# A nanobody against ribonuclease P protein component 2

The surface this nanobody covers is a largely helical patch of ribonuclease P protein component 2 from Thermoprotei, bordered by a loop and a strand. It mixes hydrophobic side chains with polar and charged ones. Every structure and binding outcome described here is computed, not measured.

Target sequence: MKKIKERKRYLIFKIVGNIEIDKKELDSKISAVIKRLYGIQGLVHSGYKLMVYNRHTKTGIIRCNHKDLDLVRSSLLFLPNVINSGDVNVITIKTSGTLSKAMKSLEKT

Starting nanobody: QVQLVESGGGLVQAGGSLRLSCAASGSVSRIGATGWYRQAPGKERELVAAIRISTGDTYYADSVKGRFTISRDNAKNTVYLQMNSLKPEDTAVYYCAAMLRGSLPLYWGQGTQVTVSS

This is the structural model for those sequences.
């Protein structure tokens, strides 16, 4: 019997503004926002993972389950409030159904 | 530090409209984002709409897209939720919540009941 896997989505994002943040701290902040907005259950069931982050370009890829893309988008809307910079914004560049496509988009960023 | 007061809830027939208001007082200049949550009996509280105060960027849950509109009036420190084409499934207590810049804890209002009859 073939195993049914949950479909994934990959959200490519950029941090705009004058801030220095590494992947570990960013992952912690995003996770904290998701947990605050949706609880521990929301964080666990979303399939959230910060796949990559380039601190030079401030771009990255978040993976989540197909049905939880809105959970990630809403969390990124609140994220500037917690990364502690005045004029910081987080924008979604695009979403992708495959990691390969998301990685190619990130390389062009 | 921030107090939120919801108003505008009530009983409405399916297909009708309501406008909720969330008036903020206290350290209102520190509010970075405001959201509307709802909680139906026996269910967990869910985020249905949010707005980032500085940019006006909005979020809507799929269940309300095209029917609900979040907006703000910064002069009155008030955020609105316009709810159109209401369905019985929208019946819930609606809560306003605010997140301050540099802070994770949410500040909550007391809630306002919305009841949609068929």
């Amino acid at each position: 019997m073939k195993k049914i896997k949950e479909r994934k989505r990959y959200l490519i994002f950029k941090i705009v503004g004058n801030i220095e943040i590494d992947k570990k701290e960013l992952d912690s902040k995003i996770s904290a926002v998701i947990k605050r907005l949706y609880g521990i259950q929301g964080l666990v069931h979303s399939g959230y993972k910060l796949m990559v982050y380039n601190r030079h370009t401030k771009t990255g890829i978040i993976r989540c389950n197909h049905k939880d893309l809105d959970l990630v988008r809403s969390s990124l809307l609140f994220l500037p409030n917690v990364i502690n910079s005045g004029d910081v914004n987080v924008i979604t560049i695009k979403t992708s159904g495959t990691l390969s496509k998301a990685m190619k988009s990130l390389e062009k960023t | 530090q921030v107090q939120l007061v919801e108003s505008g809830g009530g009983l409405v027939q399916a297909g009708g409209s309501l406008r909720l208001s969330c008036a903020a007082s206290g350290s209102v200049s520190r509010i970075g984002a405001t959201g509307w949550y709802r909680q139906a009996p026996g269910k967990e509280r869910e985020l249905v709409a949010a707005i980032r105060i500085s940019t006006g960027d909005t979020y809507y849950a799929d269940s309300v897209k095209g029917r609900f509109t979040i907006s703000r009036d910064n002069a009155k420190n008030t955020v609105y939720l316009q709810m159109n084409s209401l369905k019985p499934e929208d019946t819930a207590v609606y809560y306003c919540a605010a997140m301050l810049r540099g802070s994770l804890p949410l500040y909550w209002g007391q809630g306002t009941q919305v009841t949609v009859s068929s």

Residues are numbered sequentially along each chain, not by an antibody scheme. At the start, all three binding loops (CDR1, CDR2 and CDR3) touch target Phe78. CDR3 also lies against the target helix bearing Arg36, while CDR2 reaches from target Asp70 to Asn89. Each round makes one mutation in the incumbent, the best design so far.

Round 1. Ala50Trp, in CDR2, scores far below the starting design and is discarded. The alanine rests against target Phe78, whereas the tryptophan variant cannot be placed reliably on the target. A double ring probably needs more room than this site offers.

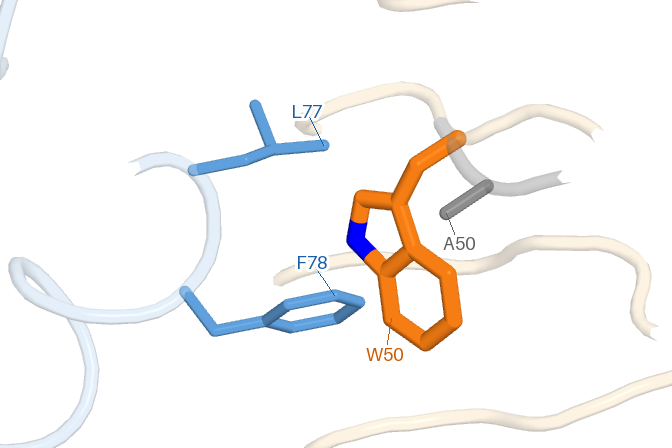
Ala50Trp beside target Leu77 and Phe78, with the old side chain gray, the new one orange and target residues blue. Each close-up shows one of several predicted models, with close polar atoms joined by dashes; the description keeps to bonds found in a majority of the models.

Round 2. Leu106Tyr, in CDR3, is predicted to be very harmful. Leucine lies against target Arg36, whose side chain offers a hydrocarbon stem as well as a charged tip. The tyrosine variant yields no trustworthy model of the complex, so contacts cannot explain the loss.

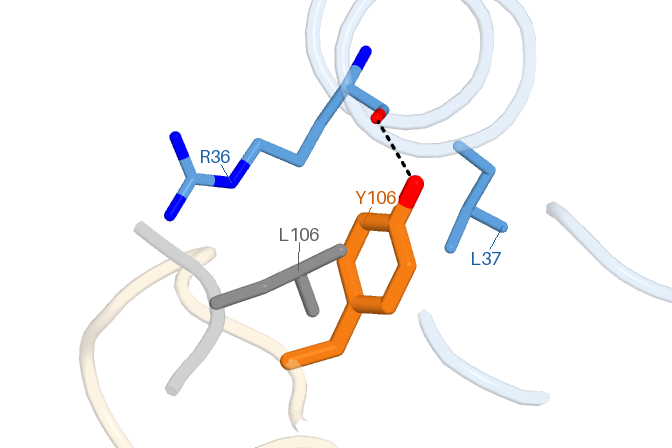
Leu106Tyr near target Arg36 and Leu37.

Round 3. Leu106Ala scores below the incumbent, so leucine stays. The binding position is again uncertain. Alanine may be too short to cover target Arg36, and together with the tyrosine result this suggests a preference for leucine's size and shape.

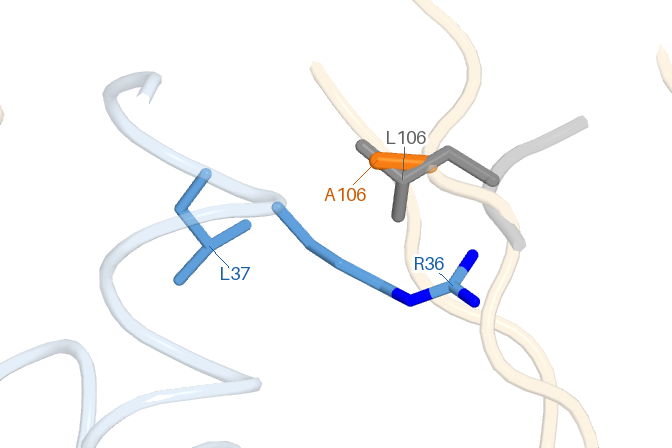
Leu106Ala near target Arg36 and Leu37.

Round 4. Met99Arg, in CDR3, scores far below the incumbent. Methionine contacts target Phe78 and Asn81, and its backbone hydrogen-bonds to the latter. No dependable arrangement emerges with arginine, whose longer, charged side chain may fit poorly in this partly hydrophobic spot.

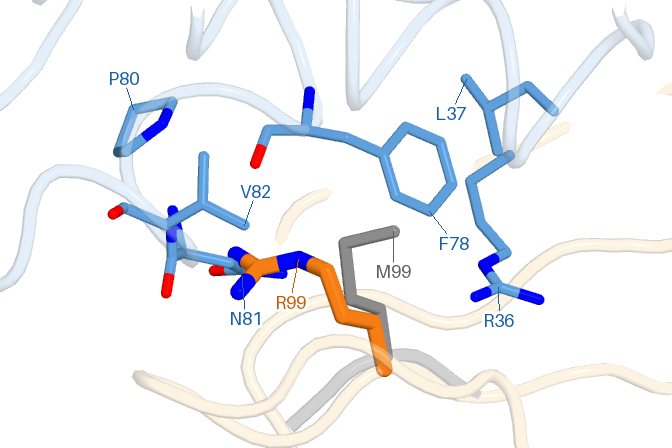
Met99Arg, overlaid on the earlier design's pose, among target Arg36, Leu37, Phe78 and Asn81.

Round 5. Tyr59Phe, in CDR2, scores far above the starting design and becomes the incumbent. Tyrosine sits against target Asp70 and Ser74; phenylalanine keeps both contacts and adds target Arg73. The two differ only by a hydroxyl, and removing it plausibly lets the ring settle against the helix without the cost of stripping water from a polar group.

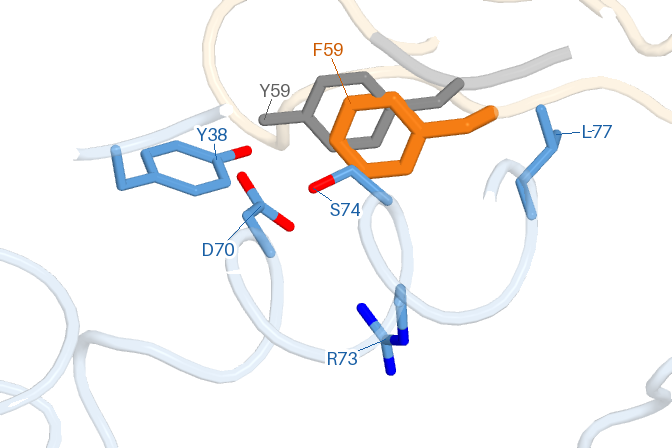
Tyr59Phe with target Tyr38, Asp70, Arg73, Ser74 and Leu77.

Round 6. Ala50Glu is predicted to be very harmful. Glutamate keeps the contact with target Phe78 and forms a salt bridge to target Arg36, but the nanobody shifts. Although it gains some contacts, notably with target Leu37, binder Ala33 leaves target Phe78, and binder Arg52 loses its packing against target Leu77 and a hydrogen bond to the target's Leu76 backbone. As with tryptophan, the likely problem is too much side chain for the space.

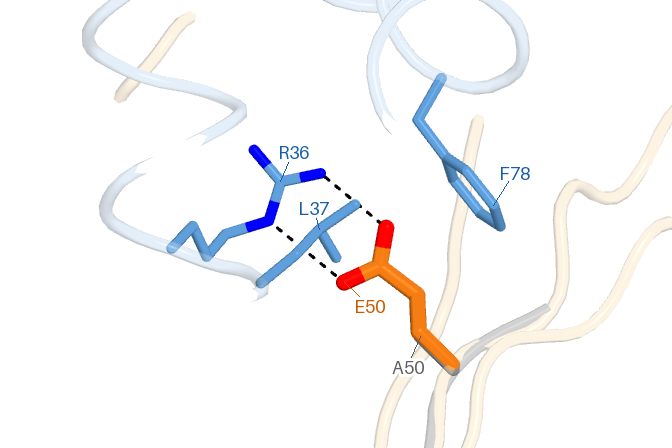
Ala50Glu near target Arg36, Leu37 and Phe78, with the old binder overlaid on the new pose.

Round 7. Arg101Lys, in CDR3, is predicted to be helpful and is carried forward. Arginine only grazes target Asn81; lysine, also positive, brushes target Ser85 as well. Meanwhile binder Arg52 loses hydrogen bonds to the backbone of target Leu76 and Leu77. These changes do not account for the gain.

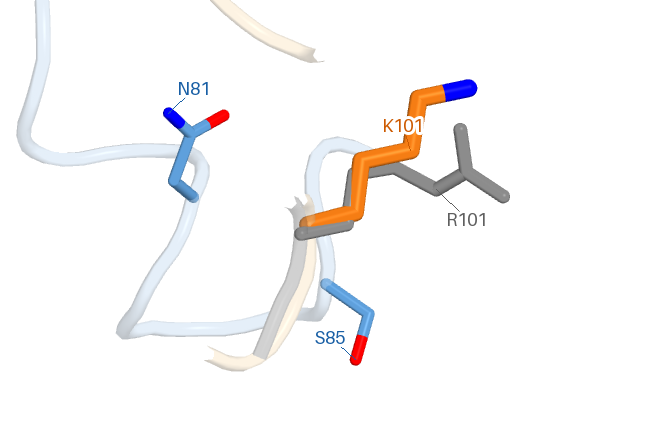
Arg101Lys beside target Asn81 and Ser85.

Round 8. With Gly102Tyr, in CDR3, the design scores below the incumbent. The backbone-to-backbone hydrogen bond with target Asn81 survives, and tyrosine adds packing against target Asn84 and Ser85, plus a hydrogen bond to the latter's backbone. Glycine may allow a loop shape that is worth more than these additions.

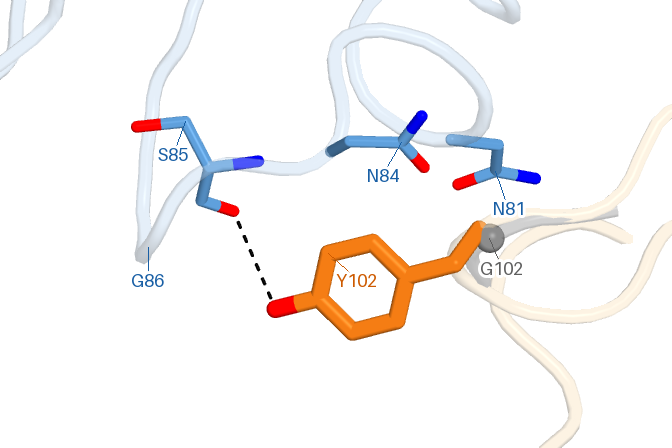
Gly102Tyr with target Asn81, Asn84, Ser85 and Gly86.

Round 9. Arg52Val, in CDR2, scores far below the incumbent. Arginine spans target Leu77 and Pro80, but valine reaches only Leu77. Binder Phe59 loses target Arg73, the backbone hydrogen bond to target Asn81 passes from binder Met99 to Leu100, and binder Tyr37 gains a bond to the target's Leu37 backbone. Arginine's reach seems to help seat the wider interface.

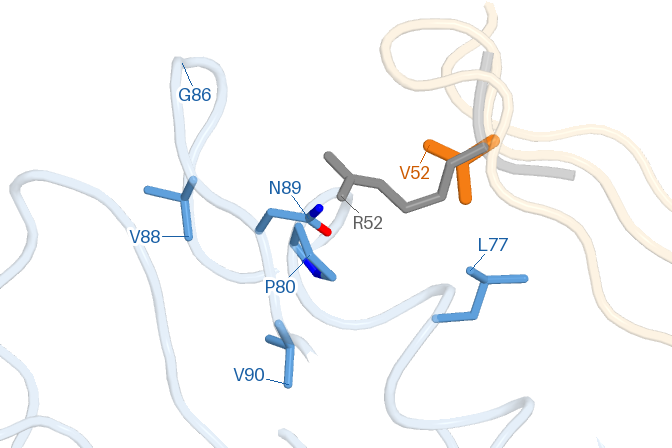
Arg52Val facing target Leu77, Pro80, Gly86, Val88 and Asn89.

Round 10. Gly35Arg, in CDR1, is predicted to be strongly harmful. Glycine makes only glancing contact with target Phe78, and the arginine variant has no reliable placement. A light contact need not mean spare room, and a long, charged side chain may crowd this hydrophobic area.

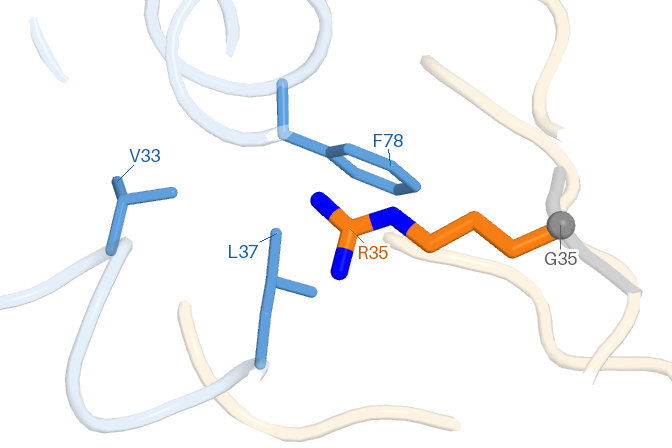
Gly35Arg, overlaid on the earlier design's pose, near target Val33, Leu37 and Phe78.

Round 11. The CDR3 mutation Leu104Trp scores far below the incumbent. Leucine nestles among target Ala32, Val33, Arg36 and Val82. Tryptophan keeps the alanine and valine contacts, but packing against Arg36 gives way to a hydrogen bond from the binder's backbone. A compact aliphatic group apparently fits here better than a broad, flat ring.

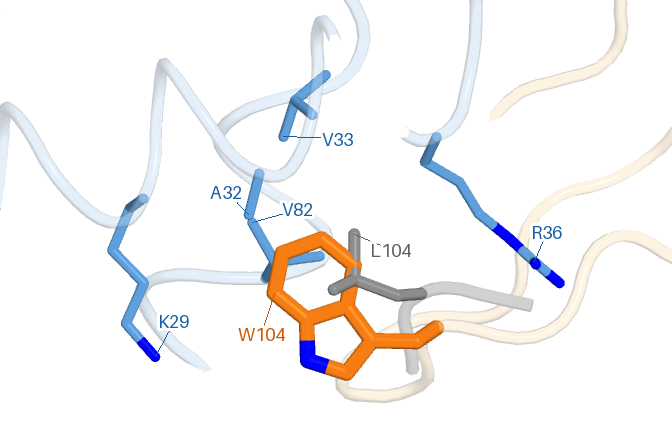
Leu104Trp among target Lys29, Ala32, Val33, Arg36 and Val82.

Round 12. Leu100Pro, also in CDR3, is predicted to be very harmful. Both residues merely skim target Asn81, so the contacts offer no explanation. Proline restricts the backbone and removes its amide hydrogen, which could disturb the loop.

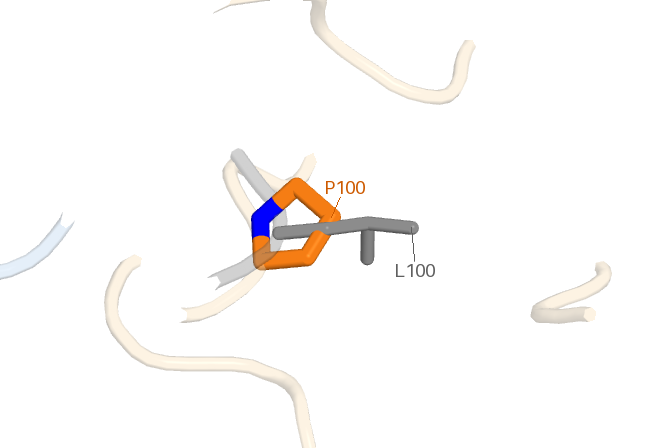
Leu100Pro, with no target residue close enough to be drawn.

Round 13. Ala33Thr, in CDR1, scores above the incumbent and joins Tyr59Phe and Arg101Lys. Alanine touches target Phe78; threonine keeps that contact, packs against target Leu77, and hydrogen-bonds to the Leu77 backbone and to target Asn81. Binder Met99 loses its backbone bond to Asn81. The trade probably pays because threonine supplies a well-placed hydroxyl with little extra bulk.

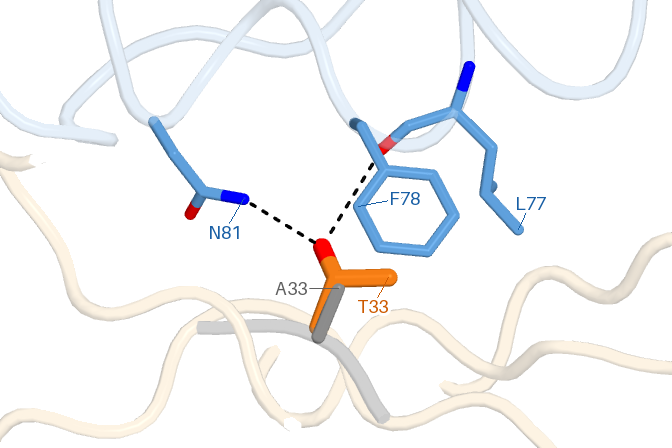
Ala33Thr beside target Leu77, Phe78 and Asn81.

Round 14. Leu106Tyr, now made in the updated incumbent, scores far below it. Tyrosine extends leucine's contact with target Arg36 to target Leu37 and Phe78, and the backbone of binder Leu104 gains a hydrogen bond to Arg36. However, binder Thr33 loses both its packing and its bond with target Leu77. The larger ring may win local contacts by unsettling another loop.

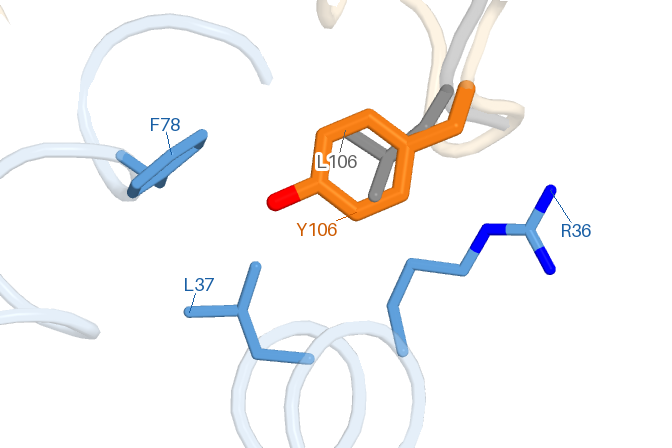
Leu106Tyr with target Arg36, Leu37 and Phe78.

Round 15. Gly32Asp, in CDR1, is predicted to be harmful. Aspartate turns a faint contact with target Asn81 into real packing, but neighbouring binder Thr33 again loses its hold on target Leu77. Glycine's backbone freedom may help position that threonine.

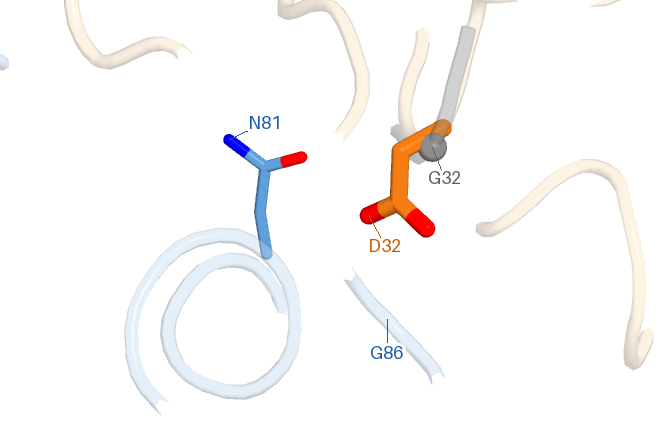
Gly32Asp near target Asn81 and Gly86.

Round 16. Asp57Ser, in CDR2, is predicted to be harmless, scoring about level with the incumbent, which stays. Aspartate lightly touches target Leu77 and Asn89, and serine only Leu77. The negative charge appears to contribute little at this edge of the interface.

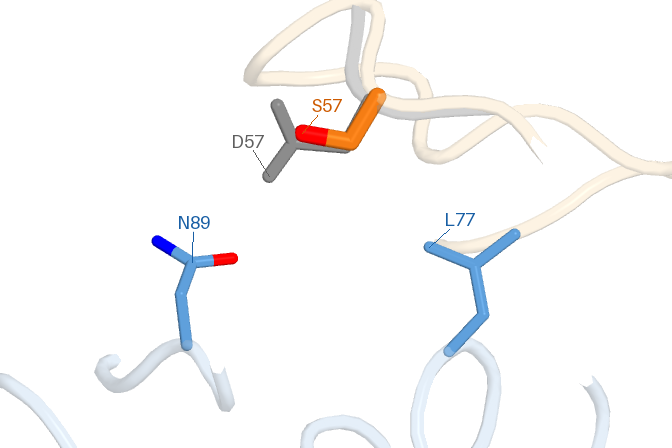
Asp57Ser near target Leu77 and Asn89.

Round 17. Met99Asn scores far below the incumbent. Asparagine still contacts target Phe78 and Asn81 and adds a hydrogen bond to Asn81, while binder Lys65 gains a salt bridge to target Asp70. These polar gains presumably cannot replace the fit of methionine's long, nonpolar side chain against the aromatic ring.

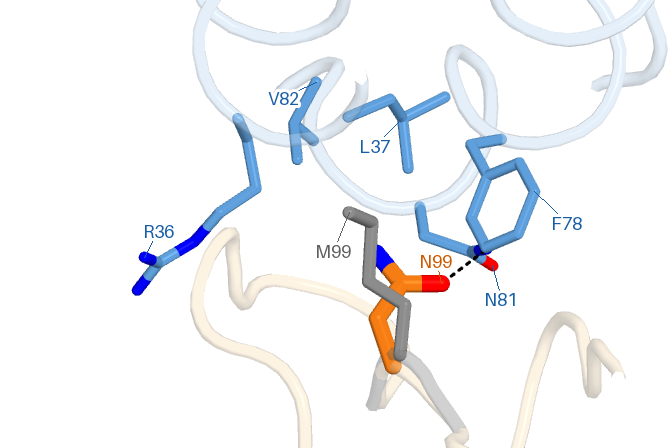
Met99Asn among target Arg36, Leu37, Phe78, Asn81 and Val82.

Round 18. Asp57Phe scores about the same as the incumbent and is not adopted. The ring exchanges aspartate's marginal contacts for packing against target Ile91. With acidic, small polar and aromatic residues faring alike, this position looks permissive.

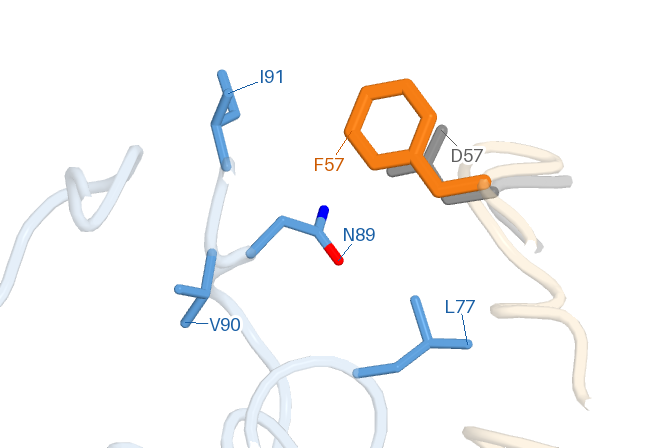
Asp57Phe with target Leu77, Asn89, Val90 and Ile91.

Round 19. Met99Leu is predicted to be very harmful. Leucine retains contact with target Phe78 and Asn81, but binder Leu104 loses target Val33 while gaining a backbone hydrogen bond to target Arg36. Since arginine, asparagine and leucine all fall short, the site seems to need methionine's slender, flexible shape as well as its nonpolar character.

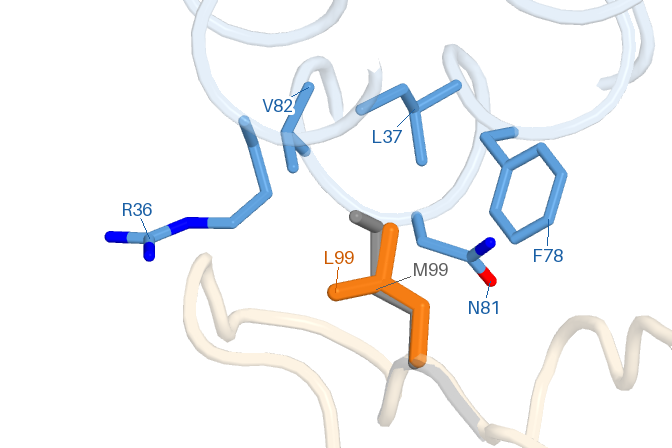
Met99Leu among target Arg36, Leu37, Phe78, Asn81 and Val82.

The best design overall carries Ala33Thr, Tyr59Phe and Arg101Lys. It scores far above the starting nanobody, and its interface is predicted with confidence.

Final sequence: QVQLVESGGGLVQAGGSLRLSCAASGSVSRIGTTGWYRQAPGKERELVAAIRISTGDTFYADSVKGRFTISRDNAKNTVYLQMNSLKPEDTAVYYCAAMLKGSLPLYWGQGTQVTVSS

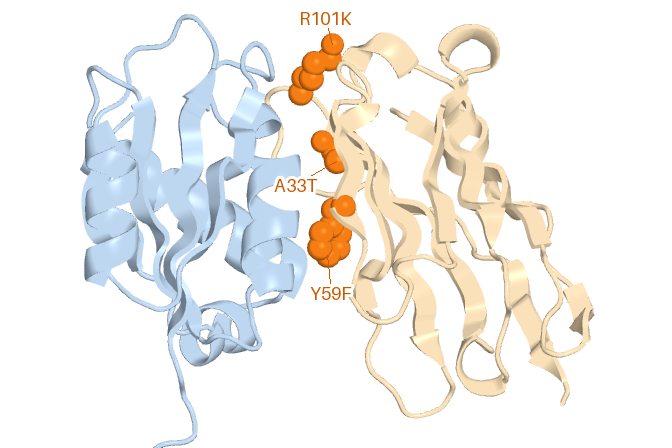
The whole final complex, with the target pale blue, the binder pale orange and side chains that differ from the start as orange spheres.

The predictions favor a binder that surrounds target Phe78 without crowding it: small residues at binder positions 35 and 50, methionine at 99, and threonine at 33 to bond with target Leu77 and Asn81. They favor leucines at 104 and 106 against the target's Arg36 helix, and phenylalanine over tyrosine at 59, against target Asp70, Arg73 and Ser74. At 52 they favor the reach of arginine, which in the final model covers target Leu77 and Pro80 and hydrogen-bonds to target Asn89 and the backbone of Gly86 and Val88. Lysine is preferred to arginine at binder position 101 for unclear reasons, while 57 tolerates both substitutions tried.

The predictions disfavor replacing the binder's glycines at 32 and 102 with the larger residues tested, putting proline at 100, placing aromatic rings at 104 or 106, and pushing bulk or charge toward target Phe78. In these models, an extra hydrogen bond or salt bridge seldom makes up for disturbing the fit already there.